Mutating a minibinder against a PRORP domain-containing protein

The binder covers a mostly helical surface on the target, the pentacotripeptide-repeat region of a PRORP domain-containing protein from malvids. Aromatic and aliphatic side chains make up much of this surface, with an arginine toward either end.

Target sequence: MKAFEETNEELMDVGARNALLTALSRNGLLDVAMEVFERFRVRGRELNVVSWTSMIAGCSQNGKDIEALELFREMQSAGVKPNSVTIPCLLPACGNIAALVHGKAAHGFALRTGIIADVHVGSALVDMYAKCGRIHLSRLCFDRIPNKNSVCWNAIMGGYAMHVVYYLLAVRVA

Starting binder sequence: NKSSKSSKEEKRSEKRAIAYKVVIKAYRNFRDLARRYFLDGGDDEDYEEFMEAFKKKFAAILKKFGNSPAFLEFLEEE

Folding the sequences together gives this model.
Amino acid sequence: MKAFEETNEELMDVGARNALLTALSRNGLLDVAMEVFERFRVRGRELNVVSWTSMIAGCSQNGKDIEALELFREMQSAGVKPNSVTIPCLLPACGNIAALVHGKAAHGFALRTGIIADVHVGSALVDMYAKCGRIHLSRLCFDRIPNKNSVCWNAIMGGYAMHVVYYLLAVRVA
Amino acid sequence: NKSSKSSKEEKRSEKRAIAYKVVIKAYRNFRDLARRYFLDGGDDEDYEEFMEAFKKKFAAILKKFGNSPAFLEFLEEE
């Protein structure tokens, strides 16, 4: 009884913090969300995988790609384990700036923890490798998705299109 | 003074031929993938839907980068 009640109170307190961070990020106030998040950390407020993932997603969605990579590293340093929601939020940042080393690290994490089977993780890997100019790795990731859906098909379709665009641009510049 | 119009045209022609091979190979790779997962499984409607979307995306790219009837004719035949 008491353990259940105390756990629920902690989850609702964290839940309110997460709702605030998400609301700020989605309403164009990412800089405010980052300040509030850092204030929670300094004050020792509980932050969980959802808290960190929301901030990573906010950064990735707002073109703060380096910041998303830094948050992922800090999340792990804080002892909070990334999950099958975290990785798809991170991978667009890797692709946007062609951070192949970070993308491969996230891929390795997904393999070691078994979350690679999640279609959203697989689809994000397909997109990331295509954005990094690695169409063969993108295809290998696509082939290993067990229950393919429209998201992963759109990802590999976009990957082959992007491969062509990158090559046509290179030929045009030469 | 060795400037040659023919030499510059040959280099552009070679680059276009290589680009053509890359484009066709990418298109065929996607088509073969879609055939394996949809036509062999009896999902002809899904195959047609994805291939139509892909052909449109490729045609738009080719129009931006190339004025090559050969590329567009290839896409129409496929």
């Amino acid at each position: 009884m008491k353990a259940f009640e105390e756990t629920n109170e902690e989850l609702m307190d964290v839940g309110a913090r997460n709702a605030l961070l998400t609301a700020l990020s989605r309403n164009g106030l990412l800089d405010v969300a980052m300040e509030v998040f850092e204030r929670f950390r300094v004050r020792g407020r509980e932050l969980n995988v959802v808290s960190w993932t929301s901030m990573i997603a906010g950064c990735s969605q707002n073109g703060k790609d380096i910041e998303a990579l830094e948050l992922f590293r800090e999340m792990q340093s804080a002892g909070v384990k990334p999950n099958s929601v975290t990785i798809p939020c991170l991978l667009p940042a890797c692709g946007n700036i062609a951070a192949l080393v970070h993308g491969k690290a996230a891929h390795g994490f997904a393999l070691r923890t078994g979350i690679i089977a999640d279609v959203h993780v697989g689809s994000a890997l397909v997109d990331m490798y295509a954005k990094c100019g690695r169409i063969h790795l993108s295809r290998l990731c696509f082939d290993r998705i067990p229950n393919k859906n429209s998201v992963c098909w759109n990802a590999i379709m976009g990957g082959y299109a992007m491969h062509v665009v990158y090559y046509l641009l290179a030929v045009r510049v030469a | 003074n060795k400037s040659s119009k023919s030499s510059k045209e040959e280099k552009r022609s070679e680059k276009r031929a290589i680009a053509y091979k890359v484009v066709i190979k990418a298109y065929r790779n996607f088509r073969d993938l879609a055939r394996r997962y949809f036509l062999d499984g009896g999902d002809d409607e899904d195959y047609e839907e994805f291939m139509e979307a892909f052909k449109k995306k490729f045609a738009a790219i080719l129009k931006k980068f190339g004025n090559s009837p050969a590329f567009l004719e290839f896409l129409e035949e496929e």

The binder has 78 residues. On its first helix, F30, L33, A34, Y37 and F38 gather around target W153, while A19 and V22 meet target Y167. Its second helix runs alongside, from F50 on target M157 to F65 on target L168 and R172. Every structure and effect described here comes from a computational prediction, not a measurement. Each mutant is made from and compared with the working design, the best so far, which is initially the starting binder.

1. R36Y on the first helix and F54L on the second together have a negative predicted effect. Originally, binder R36 lies near the like charge of target R139, and binder F54 rests on target M157 and Y160. The mutant cannot be placed reliably on the target, so its contacts are unknown, and neither mutation can be blamed alone. Both are dropped.

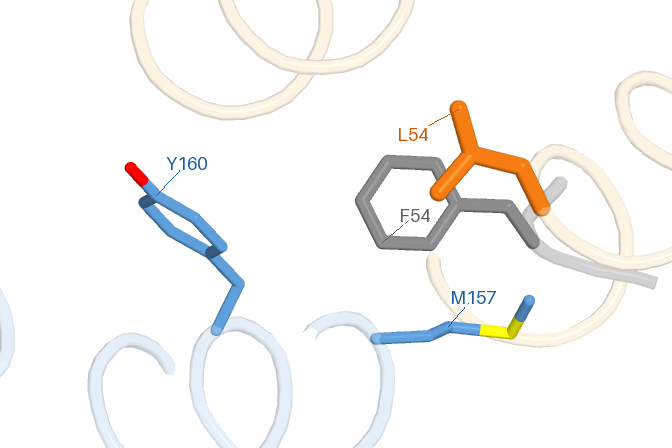
F54L beside target M157 and Y160, with the old side chain gray, the new one orange and target residues blue. The close-ups each come from a single predicted structure, whose polar contacts are dashed; the discussion ignores those that don't recur across predictions.

2. With N29I on the first helix, the modelled interaction gets weaker. Binder N29 lies against target Y160, whereas the mutant has no dependable placement. Isoleucine replaces a small polar amide with a branched hydrocarbon, which may be a poor match beside the tyrosine's hydroxyl group. Asparagine stays.

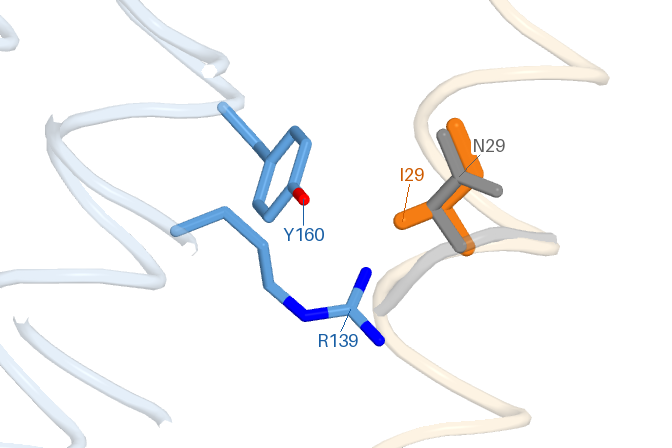
N29I with target R139 and Y160.

3. The predicted effect of F54H is negative. Phenylalanine contacts target M157 and Y160, and where the histidine would sit is uncertain. With the interface arranged as it is here, a smaller, more polar ring may be unable to take over that nonpolar packing. The starting binder remains the working design.

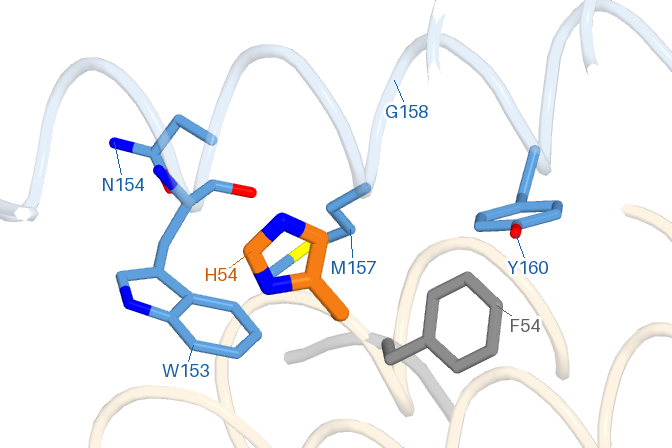
F54H laid onto the earlier design's pose, with target W153, N154, M157, G158 and Y160.

4. A19R and F30L, both on the first helix, make the modelled interaction stronger. Binder A19 rests on target Y167, which the arginine only grazes. Binder L30 retains phenylalanine's contacts with target I156, M157 and Y160 but gives up W153. Elsewhere, binder F54 leaves target Y160 and binder F65 leaves target V165. These losses do not explain the gain, and the credit cannot be divided. Both mutations enter the working design.

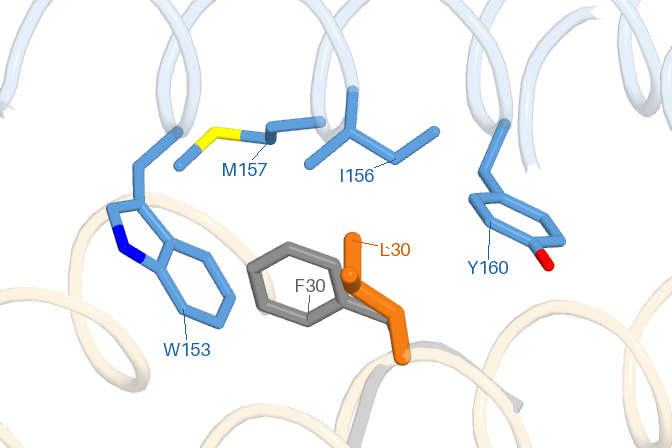
F30L among target W153, I156, M157 and Y160.

5. For R36Q, the predicted effect is negative. Glutamine removes the positive charge near target R139 and settles against target W153. However, binder V23 loses target V164, and binder F58 loses target Y160 and A161. Those more distant losses may outweigh any local benefit, so the mutation is set aside.

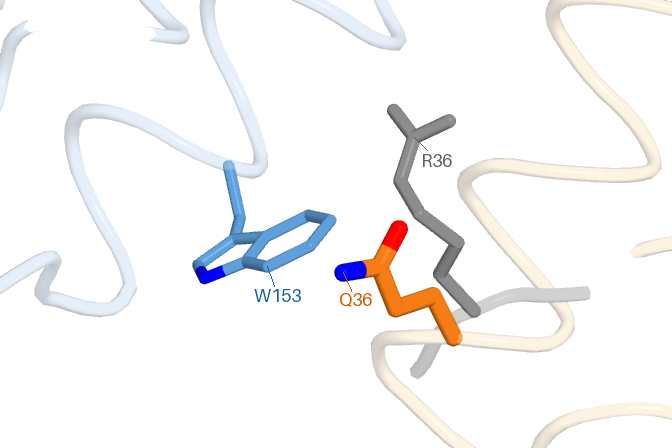
R36Q beside target W153, with the old binder laid onto the new pose.

6. A26L, on the first helix, has a positive predicted effect. Alanine scarcely reaches target Y160, H163 and V164, while leucine sits against H163. Binder N29 also gains hydrogen bonds to target R139 and Y160, although binder L30 loses target M157. The longer nonpolar side chain probably fills spare room and helps seat the helix. L26 joins R19 and L30 in the working design.

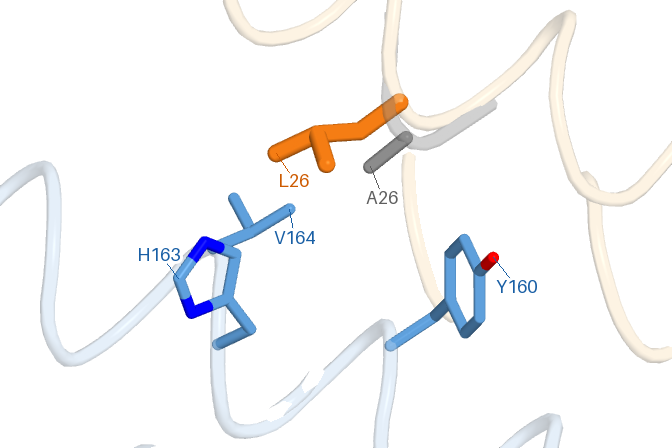
A26L with target Y160, H163 and V164.

7. When A34L and Y37M are combined on the first helix, the modelled interaction gets much weaker. Binder A34 and Y37 both contact target W153, and Y37 also reaches target K148. No trustworthy arrangement emerges for the mutant. Crowding by leucine, loss of the aromatic ring, or both could be responsible, and neither mutation is kept.

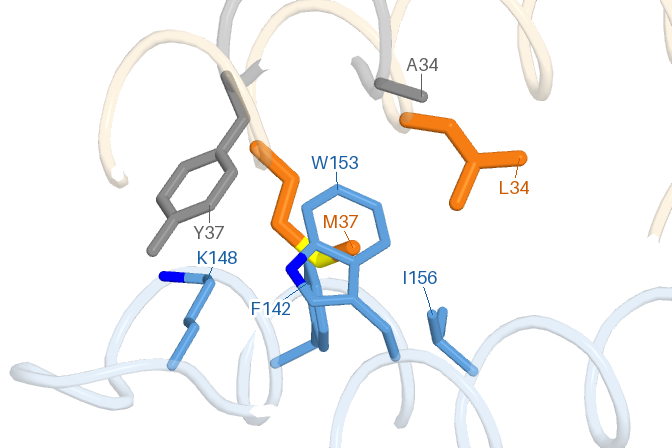
Y37M and A34L laid onto the earlier design's pose, with target F142, K148, W153 and I156.

8. F54I makes the modelled interaction weaker. Isoleucine touches target M157 just as phenylalanine does, but binder A34 loses target W153 and binder F58 loses target A161. A side chain that branches close to the backbone may disturb the surrounding packing even while preserving its own contact. The working design is unchanged.

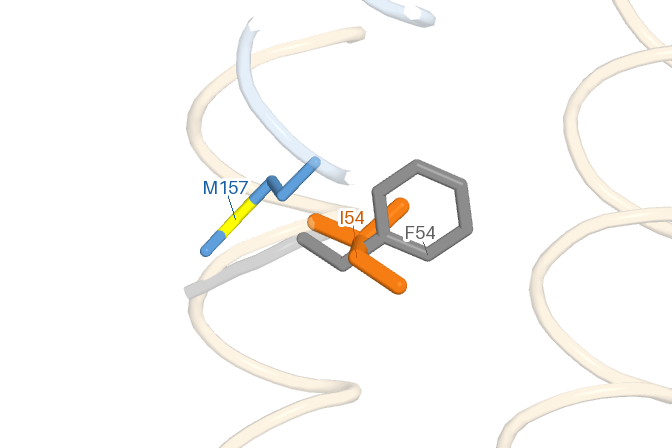
F54I beside target M157.

9. The predicted effect of V23H, on the first helix, is strongly negative. Valine lies against target V164 and Y167, and the mutant's position on the target is unresolved. This hydrophobic spot plausibly suits a compact aliphatic group better than a larger, polar ring. Valine is retained.

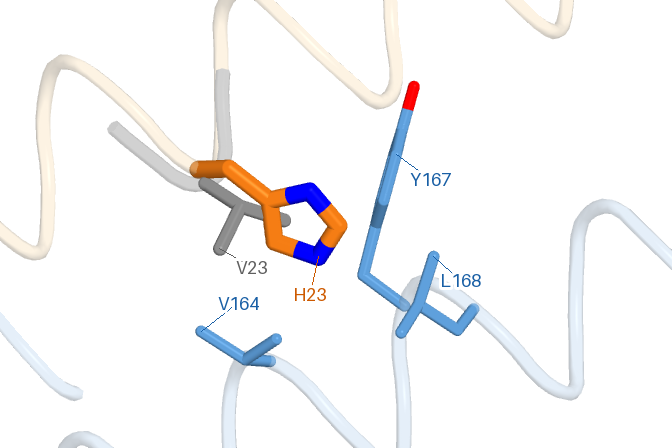
V23H with target V164, Y167 and L168.

10. Y37M alone has a large negative predicted effect. Tyrosine contacts target K148 and W153, and with methionine the binder has no reliable placement. A flexible chain probably cannot replace the broad ring against tryptophan and the hydrocarbon stem of lysine. This mutation could account for the loss in mutant 7, though that does not clear A34L. Tyrosine stays.

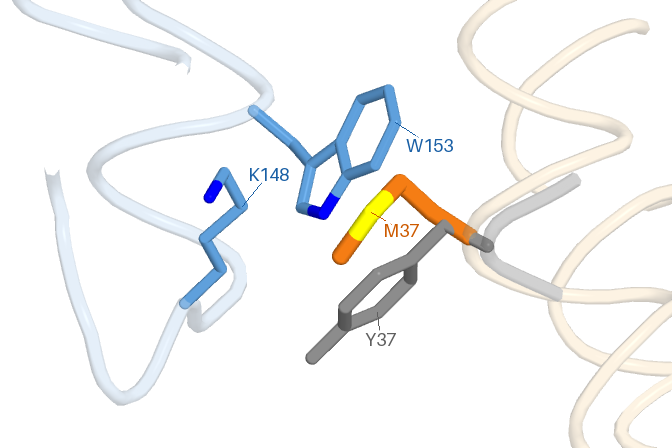
Y37M with target K148 and W153.

11. With N29K, the modelled interaction becomes far weaker. Binder N29 now forms hydrogen bonds to target R139 and Y160 and also leans on the tyrosine. The lysine's contacts cannot be established, but it cannot accept a hydrogen bond as the amide can, and it would probably bring positive charge close to the arginine. The mutation is discarded.

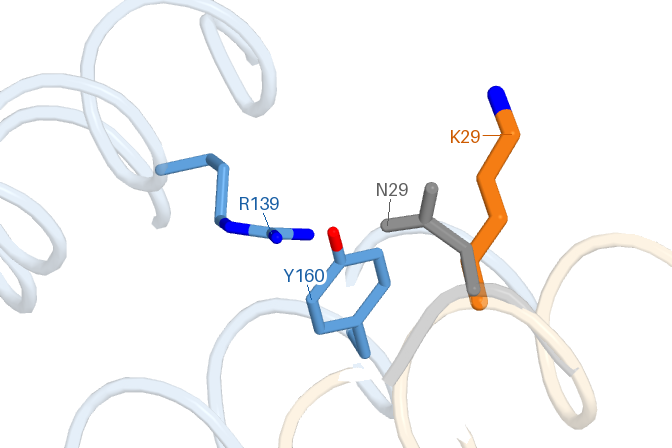
N29K beside target R139 and Y160.

12. K57E reverses a charge on the second helix, and its predicted effect is strongly negative. Lysine lies along target M157 and A161, while the mutant yields no dependable complex. Glutamate's shorter hydrocarbon stem may serve these nonpolar partners poorly, although length and charge cannot be separated here. Lysine is kept.

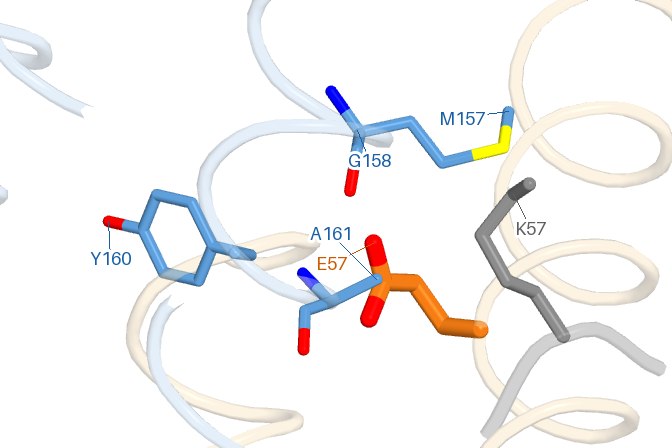
K57E laid onto the earlier design's pose, with target M157, G158, Y160 and A161.

13. Together, K64D and F65I on the second helix leave the modelled interaction much weaker. Binder K64 only brushes target R172, and aspartate makes no consistent contact. Binder F65 spans target L168, L169 and R172, whereas isoleucine reaches only L168. The reduced coverage is a plausible cause, but the charge reversal may also contribute. Neither mutation is carried forward.

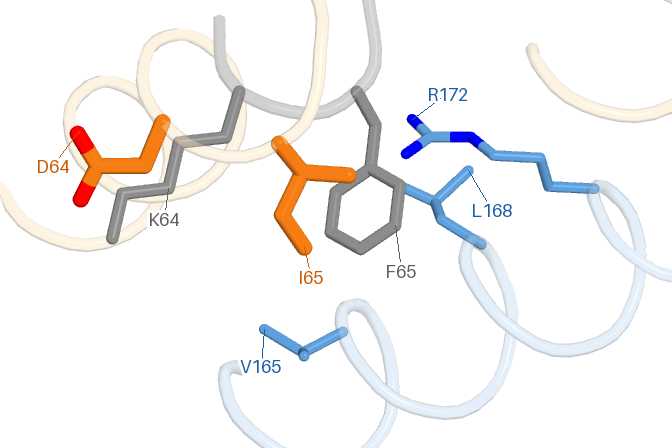
F65I and K64D with target V165, L168 and R172, the old binder laid onto the new pose.

14. The predicted effect of R36V is roughly neutral. Valine removes the like charge near target R139 and finds no lasting partner on the target, while binder F65 regains target V165. Taken with R36Q, this suggests that relieving the apparent repulsion offers little by itself. The working design keeps R36.

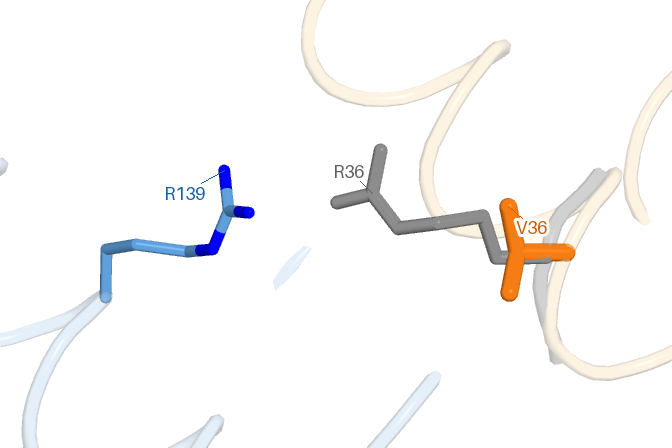
R36V beside target R139.

15. L26G makes the modelled interaction far weaker. Leucine contacts target H163, and without it the binder cannot be positioned with confidence. Glycine offers no side chain for packing and tends to destabilize helices, so both effects may be at work. Leucine, which outperforms alanine as well, stays.

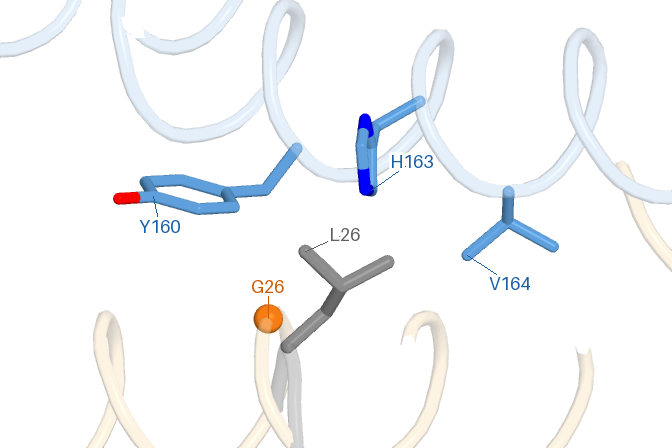
L26G with target Y160, H163 and V164.

16. For N29F, the predicted effect is large and negative. Phenylalanine cannot reproduce asparagine's hydrogen bonds to target R139 and Y160, and the mutant's arrangement is uncertain. Aliphatic, charged and aromatic replacements have all fared worse, which points to a preference for a small, neutral, polar group. N29 remains.

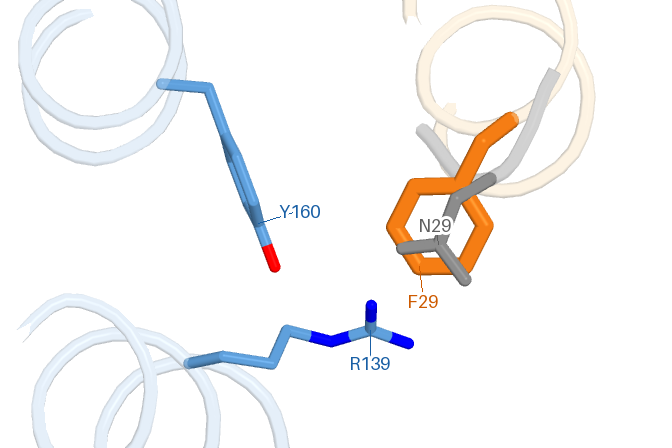
N29F with target R139 and Y160.

17. F54H, made this time in the design carrying A19R, A26L and F30L, has a positive predicted effect. Phenylalanine rests on target M157, while histidine only skims target A161, and the binder shifts on the target. Binder L26 gains target Y160, and binder L30 trades target I156 for M157 and A161. Binder V23 loses target V164, and binder N29 loses its hydrogen bond to target Y160. The benefit probably comes from this reseating, since histidine itself touches so little. The same mutation is unfavorable in mutant 3, so its effect depends on the rest of the sequence. H54 is carried forward.

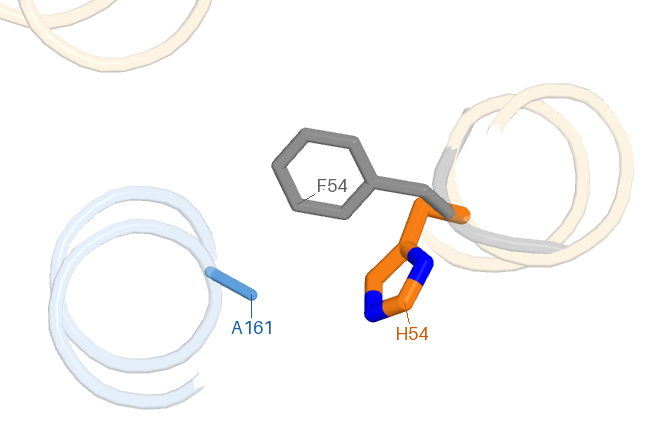
F54H beside target A161, with the old binder laid onto the new pose.

18. With A34L alone, the modelled interaction gets much weaker. In the shifted arrangement, alanine makes only glancing contact with target M157, and the mutant has no convincing placement. Leucine may crowd the neighboring side chains, so a light contact need not mean there is room to grow. Alanine is retained.

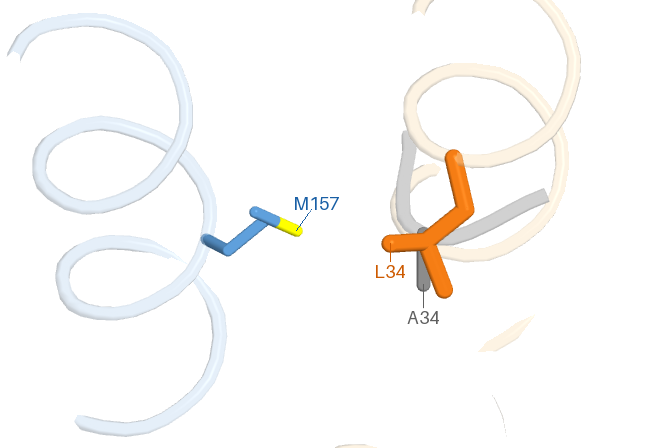
A34L beside target M157.

The best design overall is mutant 17, which carries A19R, A26L, F30L and F54H. Its modelled interaction is far stronger than the starting binder's, and its interface is predicted with confidence.

Final binder sequence: NKSSKSSKEEKRSEKRAIRYKVVIKLYRNLRDLARRYFLDGGDDEDYEEFMEAHKKKFAAILKKFGNSPAFLEFLEEE

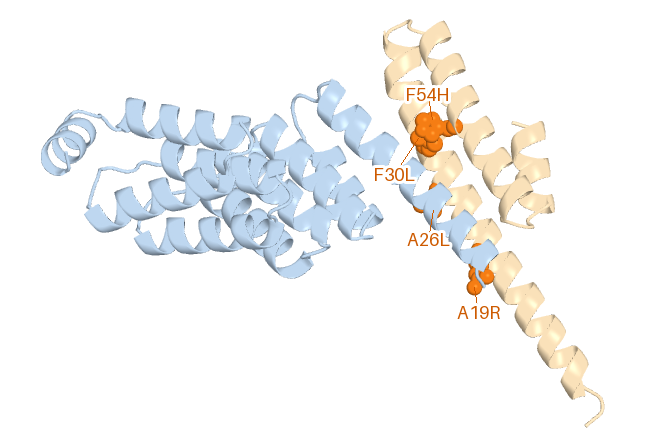
The whole final complex, with the target pale blue, the binder pale orange and the side chains that differ from the start as orange spheres.

Against this target, the predictions favor a largely hydrophobic face built from two helices. On the binder's first helix, they favor compact V23 against target Y167 and L168, and a leucine at 26 reaching target Y160, H163, V164 and Y167. Binder L30 covers target M157 and A161, while binder L33 and aromatic Y37 meet target W153. Among these, position 29 does best as a small amide that hydrogen bonds to target R139. On the second helix, the long stem of binder K57 meets target V165, binder F58 and I61 cover target V165 and L168, and binder F65 lies against target R172. Binder R19 and L30 are supported only as a pair, and H54 only alongside them and L26.

The predictions argue against giving the binder extra bulk at 34, histidine at 23, glycine at 26 or glutamate at 57. They also disfavor losing the amide at 29 or the ring at 37, and combining K64D with F65I. Removing the charge at binder position 36 brings no predicted gain, despite its closeness to target R139.